Student: The target is an archaeal cobalamin adenosyltransferase-like domain-containing protein. The site is mostly helical, with charged side chains set among tyrosines, alanines and a leucine. How does a binder cover the greasy parts while still giving the polar groups partners?

The target sequence is: MWQYIVLIKPCLLLFTCPGDSGDTVVYWKGSARPVRKDDPVVKLYGALDTAIAYSHKAANLIPRPQARIMRLVAFSLMELGFYLATGRAEYLDTATALYRRALKLAYAAAPEGRLGSWLACASPECSAVDEARVWIRWAERRLVSLGEAPAAKLLNQLSNLAFEVMRTLPHIEYRHRNID

The starting design, a 76-residue minibinder, is: MNRYQHSLLTFVISLIINGKTPASKPEKLASIDAAEEAVLNGDVEEIRRLADYYANSPEEIDRFEYKLSKYIKDQQ

Folding the sequences together gives this model.
Amino acid sequence: MWQYIVLIKPCLLLFTCPGDSGDTVVYWKGSARPVRKDDPVVKLYGALDTAIAYSHKAANLIPRPQARIMRLVAFSLMELGFYLATGRAEYLDTATALYRRALKLAYAAAPEGRLGSWLACASPECSAVDEARVWIRWAERRLVSLGEAPAAKLLNQLSNLAFEVMRTLPHIEYRHRNID
Amino acid sequence: MNRYQHSLLTFVISLIINGKTPASKPEKLASIDAAEEAVLNGDVEEIRRLADYYANSPEEIDRFEYKLSKYIKDQQ
Repeated sequence: MWQYIVLIKPCLLLFTCPGDSGDTVVYWKGSARPVRKDDPVVKLYGALDTAIAYSHKAANLIPRPQARIMRLVAFSLMELGFYLATGRAEYLDTATALYRRALKLAYAAAPEGRLGSWLACASPECSAVDEARVWIRWAERRLVSLGEAPAAKLLNQLSNLAFEVMRTLPHIEYRHRNID
Repeated sequence: MNRYQHSLLTFVISLIINGKTPASKPEKLASIDAAEEAVLNGDVEEIRRLADYYANSPEEIDRFEYKLSKYIKDQQ
């Protein structure tokens, strides 16, 4: 059983590519299958790839220790991708362990006593994390559509960690009662 | 750590973090470390002590006991 995340295969014969007929090949739970480029699995892998990219970007742009949290989020998303492509439980287990490490760091860094505040980012660093957060939520919706409840739960958890990181970066707190 | 250990530990950590029990952040962080050690060592009494201390509702206890039962069966 091969061990890598599903990629669109390059054109190897003639000048035709997988996209010539609107078809591509995906790996899902250890099986390769031809699908249309707009297939829900293709859309999911695109969303997951985007979430991974933005999570690494956030980790590159924010200070320590928050950068480590977003790096672990990115690695958890990558391990989740391996799980979805292969169906092998050890990848989901690894993704979960990475989430727990990030969760402990996020809890340790969390400010005390936050209540009822809406947060808007007031820095490029915070905005980069917010972008990762919303792309993780986008990928979550794709997993829900595919009936992948454990993977969708993990993405929800990872998006919540991204929110906790935003709380530690320059932001605006808005309370509907206190417009001063 | 196997699937059942991961499932139980992740849930117990959630109980600790979200627990309304009066506990400081250093105490909760120590409880997380204790949960990790207890799950790795098969210390069911300590796992149950932590879950009972931090759970906020009977529903959380029920979910904990379900996960604990799977963990215990796997450890045998």

Tutor: We can take the edits in turn, comparing each design with the best design so far. All structures and binding outcomes here are computed rather than measured.

Student: We begin with threonine in place of Arg3 and alanine in place of Leu9, in the binder's first helix. Arg3 grazes target Asp93, and Leu9 rests on target Arg100. Might this design be expected to bind more poorly?

Tutor: No; it is predicted to bind better, and both edits are kept. Thr3 hydrogen-bonds to target Asp93, Ala9 still touches target Arg100, and binder Glu36 gains a salt bridge to that arginine. The smaller alanine may make room for this pairing, though either edit could be responsible for the gain.

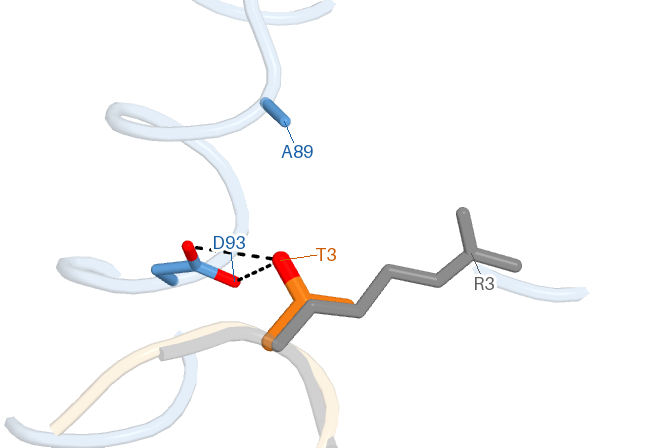
Threonine in place of Arg3 near target Ala89 and Asp93, with the old side chain gray, the new one orange and target residues blue. Only one of the repeated predictions is pictured each time, with dashes for its possible hydrogen bonds; the text goes by what most predictions agree on, which may be fewer bonds.

Student: Binder Lys28, in the second helix, lies against target Tyr107. Is isoleucine in place of Lys28 predicted to be an improvement?

Tutor: No, a large step backward. No reliable bound arrangement emerges. Perhaps lysine's flexible chain can lie along the ring with its charge in water, which a short, branched isoleucine cannot imitate.

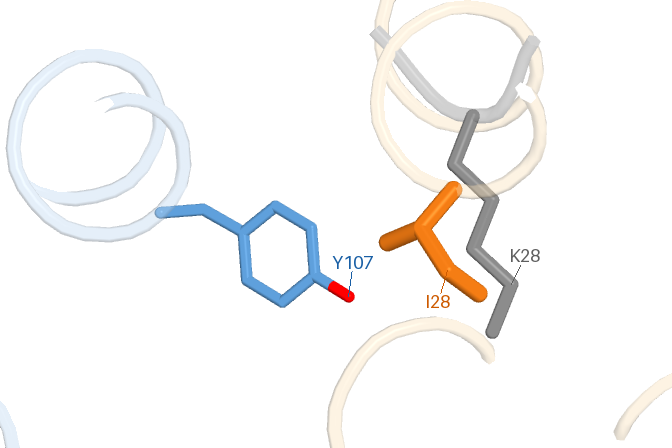
Isoleucine in place of Lys28, beside target Tyr107.

Student: Say we put glutamate in place of Thr3, which hydrogen-bonds to target Asp93, and arginine in place of Lys28, on target Tyr107. Gain, loss, or no real change?

Tutor: A predicted loss. Arg28 still lies on the tyrosine, but Glu3 hardly meets the aspartate, plausibly because like charges repel. Target Arg100 also gains packing from binder Met1 and loses it from binder Thr10. The two edits' effects cannot be separated.

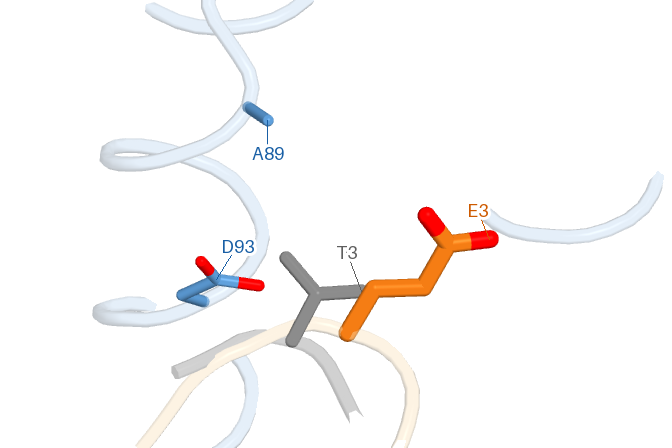
Glutamate in place of Thr3, near target Ala89 and Asp93.

Student: Binder Ile13 skims target Arg100 and Leu103, while binder Leu29 sits against target Lys104, Tyr107 and Ala108. Say what tryptophan in place of Ile13, with isoleucine in place of Leu29, does to the interaction.

Tutor: It is predicted to loosen it greatly, leaving no convincing complex. The indole may be too bulky, or isoleucine's branching near the backbone may spoil the fit that leucine has.

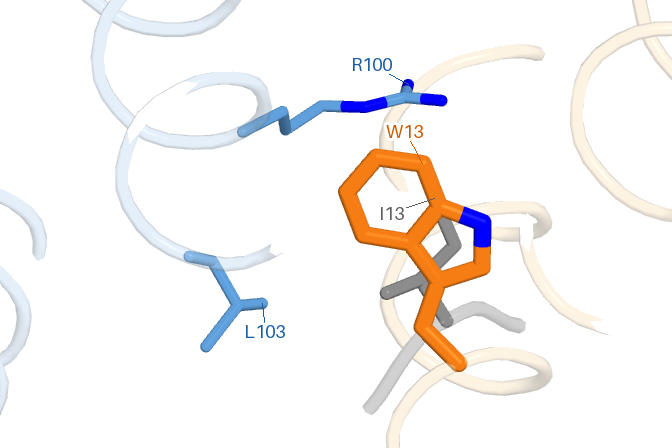
Tryptophan in place of Ile13, near target Arg100 and Leu103.

Student: Lys25, in the binder's second helix, hydrogen-bonds to the backbone of target Tyr107 and Ala110, leans on that tyrosine and forms a salt bridge with target Glu112. Does arginine in place of Lys25 make a weaker or stronger partner?

Tutor: Far weaker, the prediction suggests, and the binder cannot be placed with confidence. The charge is unchanged, so shape probably matters: a compact ammonium group may fit among backbone carbonyls where a broad, flat guanidinium does not.

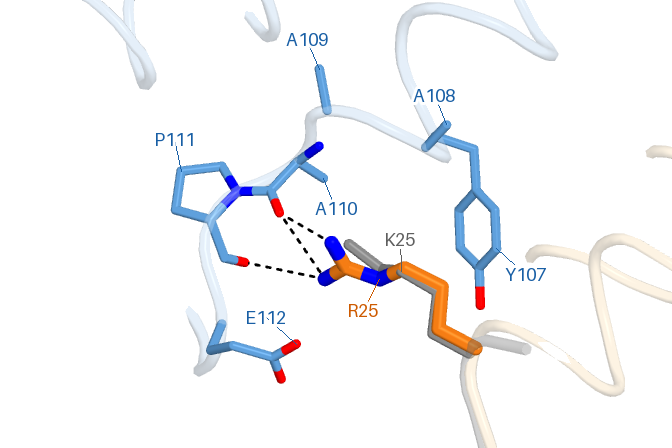
Arginine in place of Lys25, with target residues Tyr107 through Glu112.

Student: Binder Met1, in a loop, brushes target Arg100, and binder Ala9 rests on it. Might isoleucine in place of Met1, with tryptophan in place of Ala9, be expected to give poorer binding?

Tutor: Yes, much poorer binding is expected, with no dependable pose. Tryptophan could crowd the arginine, although a contribution from the other edit cannot be excluded.

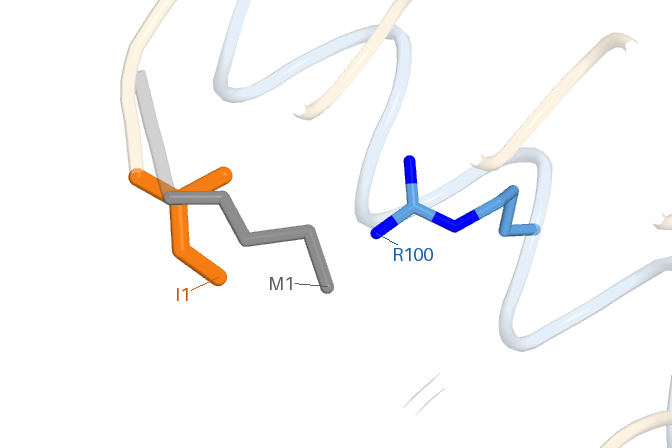
Isoleucine in place of Met1 near target Arg100, overlaid on the earlier design's pose.

Student: Take methionine in place of Ala9, on target Arg100, and alanine in place of Lys25, which reaches target Tyr107, Ala110 and Glu112. Is that predicted to improve on the best design so far?

Tutor: No, it is a big step backward, and how it would dock is uncertain. Alanine cannot supply lysine's hydrogen bonds or charge, and methionine restores bulk beside the arginine. Either might hurt.

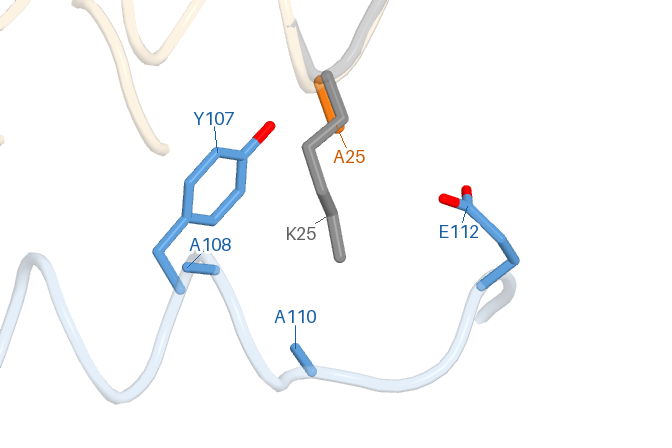
Alanine in place of Lys25 near target Tyr107, Ala108, Ala110 and Glu112, overlaid on the earlier design's pose.

Student: Suppose we put glycine in place of Asn2, a loop residue just touching target Asp93, and isoleucine in place of Lys28, on target Tyr107. Gain, loss, or no real change?

Tutor: A large predicted loss, without a trustworthy complex. The isoleucine does that by itself, so we learn little about the glycine.

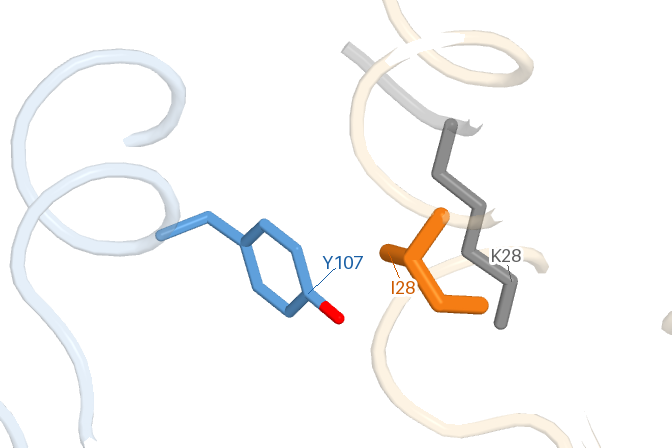
Isoleucine in place of Lys28, with target Tyr107.

Student: Binder Lys25 and Lys28 both touch target Tyr107, and the former also reaches target Ala110 and Glu112. What do asparagine in place of Lys25 and isoleucine in place of Lys28 do to the interaction?

Tutor: They loosen it sharply in the prediction, and no clear binding mode remains. Asparagine may be too short to reach the target backbone, but the isoleucine alone could account for the result.

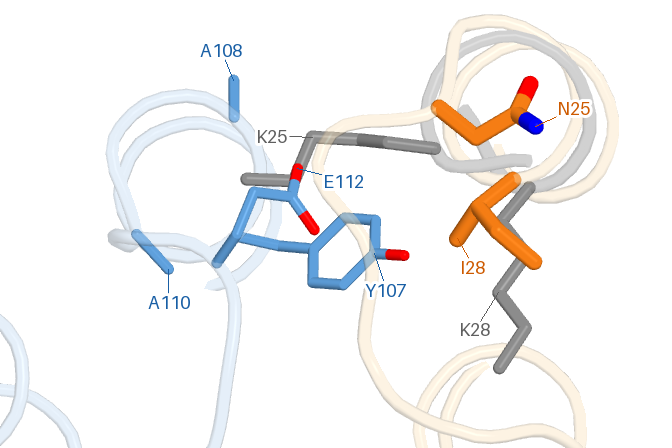
Asparagine in place of Lys25 and isoleucine in place of Lys28 near target Tyr107, Ala108, Ala110 and Glu112, overlaid on the earlier design's pose.

Student: His6, in the binder's first helix, nestles against target Asp93 and Ala97 and hydrogen-bonds to target Arg100. Is the design with arginine in place of His6 a weaker or stronger partner?

Tutor: Much weaker, as modelled, with no settled position on the target. Arginine's side chain is positive and cannot accept a hydrogen bond, so it is probably a poor neighbor for the target's own arginine.

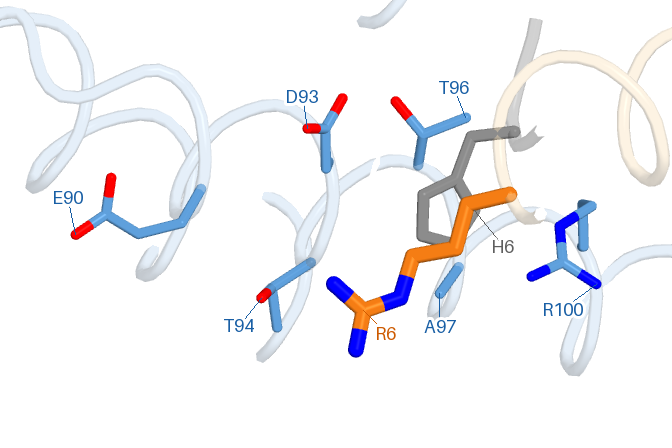
Arginine in place of His6, with target Glu90, Asp93, Thr94, Thr96, Ala97 and Arg100.

Student: Might tyrosine in place of Lys28, which lies along target Tyr107, be expected to weaken binding?

Tutor: Yes, far poorer binding is expected, and the docking is unreliable. An aromatic neighbor does not guarantee stacking. Since arginine preserves the contact while isoleucine and tyrosine do not, this position seems to prefer a long, flexible, positive side chain.

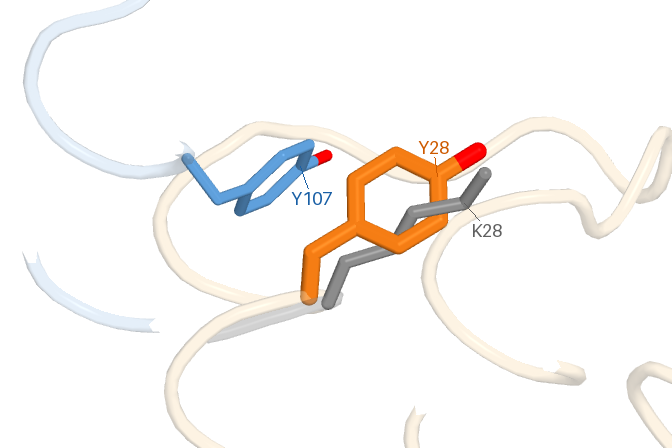
Tyrosine in place of Lys28 beside target Tyr107, overlaid on the earlier design's pose.

Student: Ser14, in the binder's first helix, has no consistent contact with the target. Is histidine in place of Ser14 predicted to be an improvement?

Tutor: Yes, a large one, and it joins Thr3 and Ala9 in the best design so far. His14 both rests against target Tyr99 and hydrogen-bonds to it. The imidazole apparently spans a gap that serine cannot, offering a flat face and polar nitrogens to a side chain that is itself both aromatic and polar.

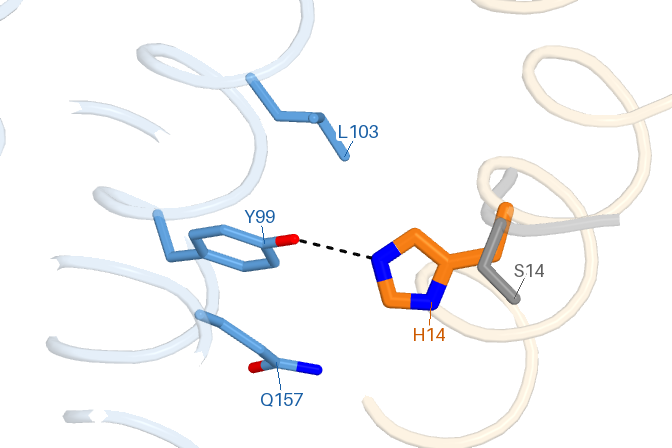
Histidine in place of Ser14, near target Tyr99, Leu103 and Gln157.

Student: Say we put tyrosine in place of Thr3, hydrogen-bonded to target Asp93, and tryptophan in place of His6, which meets target Asp93, Ala97 and Arg100. Gain, loss, or no real change?

Tutor: A heavy predicted loss, with no credible bound arrangement. Two large rings about a helical turn apart may overfill this polar patch and disrupt its hydrogen bonds, though neither can be blamed individually.

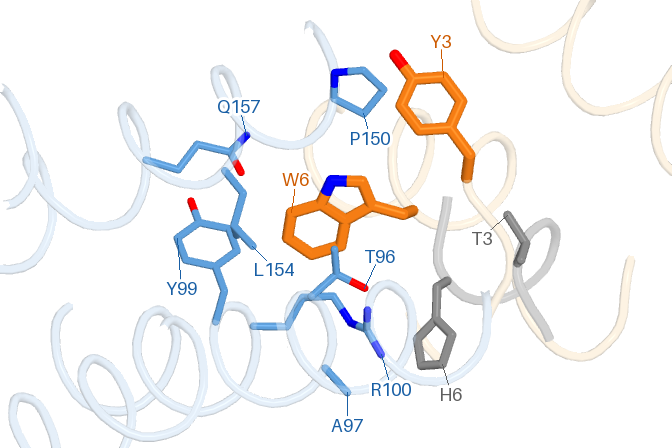
Tryptophan in place of His6 and tyrosine in place of Thr3, with target residues including Thr96, Ala97, Tyr99 and Arg100.

Student: Binder His6 still meets target Asp93, Ala97 and Arg100, and binder Ile13 only grazes target Arg100 and Leu103. Say what glutamine in place of His6 and valine in place of Ile13 do to the interaction.

Tutor: They are predicted to tighten it, and both are carried forward. Gln6 keeps histidine's contacts, adds a hydrogen bond to the backbone of target Asp93 and touches target Thr96. Val13 settles against target Arg100, while binder Thr10 loses its packing there. Glutamine's flexible amide can donate and accept hydrogen bonds at once, which may suit this spot, but valine could share the credit.

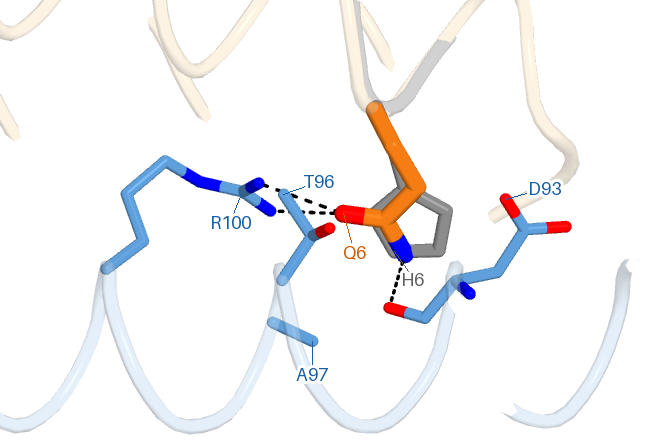
Glutamine in place of His6, with target Asp93, Thr96, Ala97 and Arg100.

Student: In the binder's second helix, Ile32 rests on target Lys104, and Glu36 lies against target Arg100 in a salt bridge. Do leucine in place of Ile32 and methionine in place of Glu36 make a weaker or stronger partner?

Tutor: Far weaker, by prediction, with no well-defined complex. Methionine cannot balance the arginine's charge, which is a plausible cause, though leucine may also alter the packing.

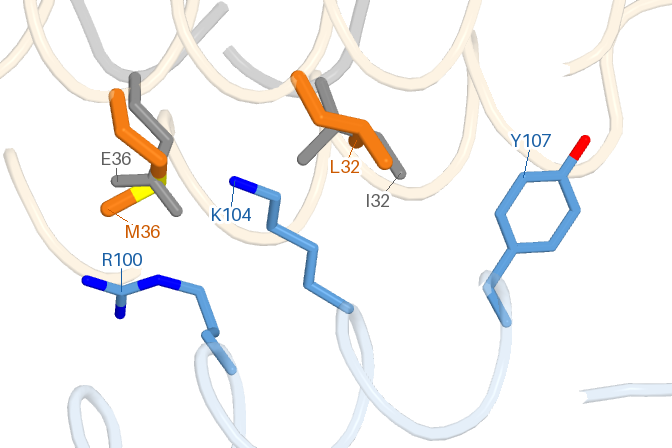
Methionine in place of Glu36 and leucine in place of Ile32, near target Arg100, Lys104 and Tyr107.

Student: Binder Gln6 hydrogen-bonds to target Arg100 and the backbone of target Asp93, and touches target Thr96 and Ala97. Might tyrosine in place of Gln6 be expected to give poorer binding?

Tutor: Yes, much poorer binding is expected. Tyr6 still touches target Asp93 and Ala97 but loses glutamine's hydrogen bonds. Binder Thr3 also loses its backbone hydrogen bond to the aspartate, and binder Glu36 its packing on the arginine. The rigid ring probably cannot bridge these partners as the amide does.

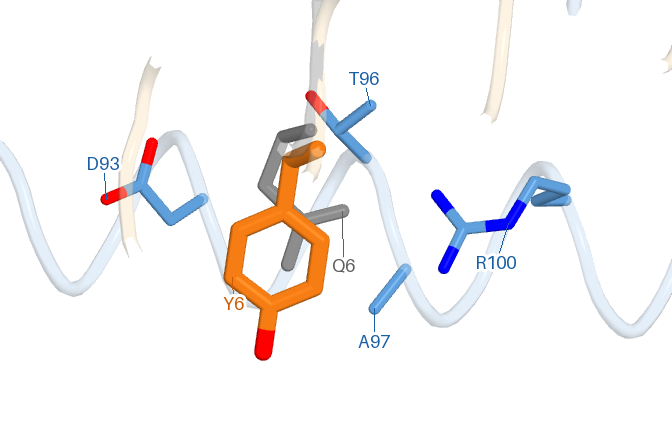
Tyrosine in place of Gln6, with target Asp93, Thr96, Ala97 and Arg100.

Student: Consider lysine in place of Gln6, which links target Asp93 and Arg100, with glutamine in place of Asp33, which forms a salt bridge to target Lys104. Is that predicted to be an improvement?

Tutor: No, a long step backward. Lys6 touches target Asp93 and Ala97 but hydrogen-bonds to the arginine only through its own backbone, and Gln33 makes no lasting contact. Nearby packing shifts, and binder Thr3 loses its backbone hydrogen bond. A positive charge beside the arginine and the missing salt bridge may both contribute.

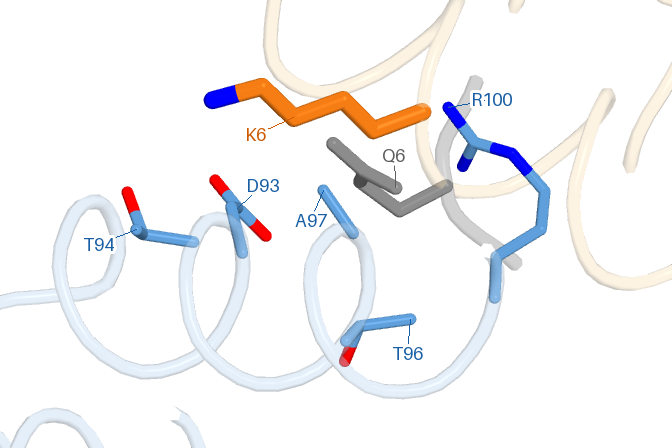
Lysine in place of Gln6, with target Asp93, Thr94, Thr96, Ala97 and Arg100.

Student: Say we put threonine in place of Leu29, which covers target Lys104, Tyr107 and Ala108, and glutamate in place of Asp33, paired with that lysine. Gain, loss, or no real change?

Tutor: A predicted loss. Glu33 keeps the salt bridge, but Thr29 only brushes the tyrosine. Binder His14, Ile32 and Glu36 gain contacts with target Leu103, Tyr107 and Lys104, respectively. These perhaps fail to replace leucine's hydrophobic cover, although the longer acid may have its own cost.

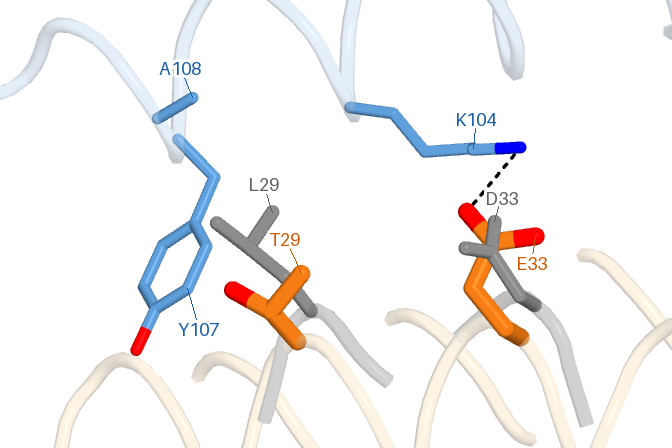
Threonine in place of Leu29 and glutamate in place of Asp33, near target Lys104, Tyr107 and Ala108.

Student: Which design is best overall?

Tutor: The one carrying Thr3, Gln6, Ala9, Val13 and His14. It is predicted to bind far better than the start, with a confidently modelled interface.

Its sequence is: MNTYQQSLATFVVHLIINGKTPASKPEKLASIDAAEEAVLNGDVEEIRRLADYYANSPEEIDRFEYKLSKYIKDQQ

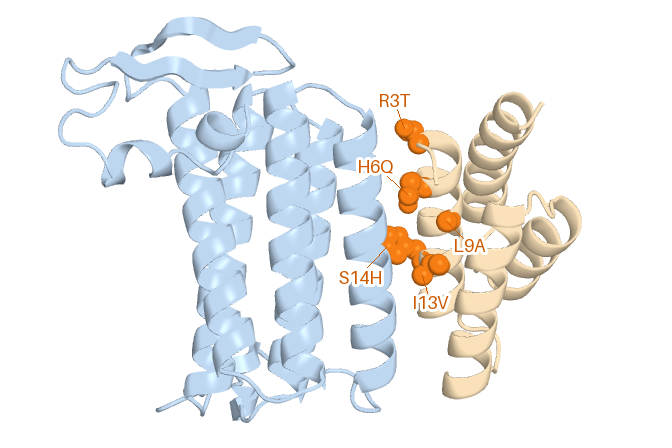
The whole final complex, with the target pale blue, the binder pale orange and side chains that differ from the start as orange spheres.

Student: So what does this target want from a binder?

Tutor: On the binder's first helix, the predictions favor modest hydrogen-bonding side chains: Thr3 for target Asp93, Gln6 between that aspartate and target Arg100, and His14 for target Tyr99. Only the histidine's benefit is shown by an edit made alone. Around the target's arginine, the favored design has small nonpolar Ala9 and Val13, a hydrogen bond from Thr10 and an opposite charge from Glu36.

Toward target Tyr107, the predictions favor keeping binder Lys25 for backbone hydrogen bonds, Lys28 for flexible packing and Leu29 for hydrophobic cover, alongside Ile17. Target Lys104 gets packing from binder Ile32 and a salt bridge from binder Asp33.

They disfavor large aromatic or positive side chains at binder position 6, isoleucine or tyrosine at 28, and even arginine at 25. Less certainly, since those edits come in pairs, they argue against bulk at binder positions 3, 9 and 13, an acid at 3, a smaller polar residue at 29, and removing the negative charges at 33 and 36.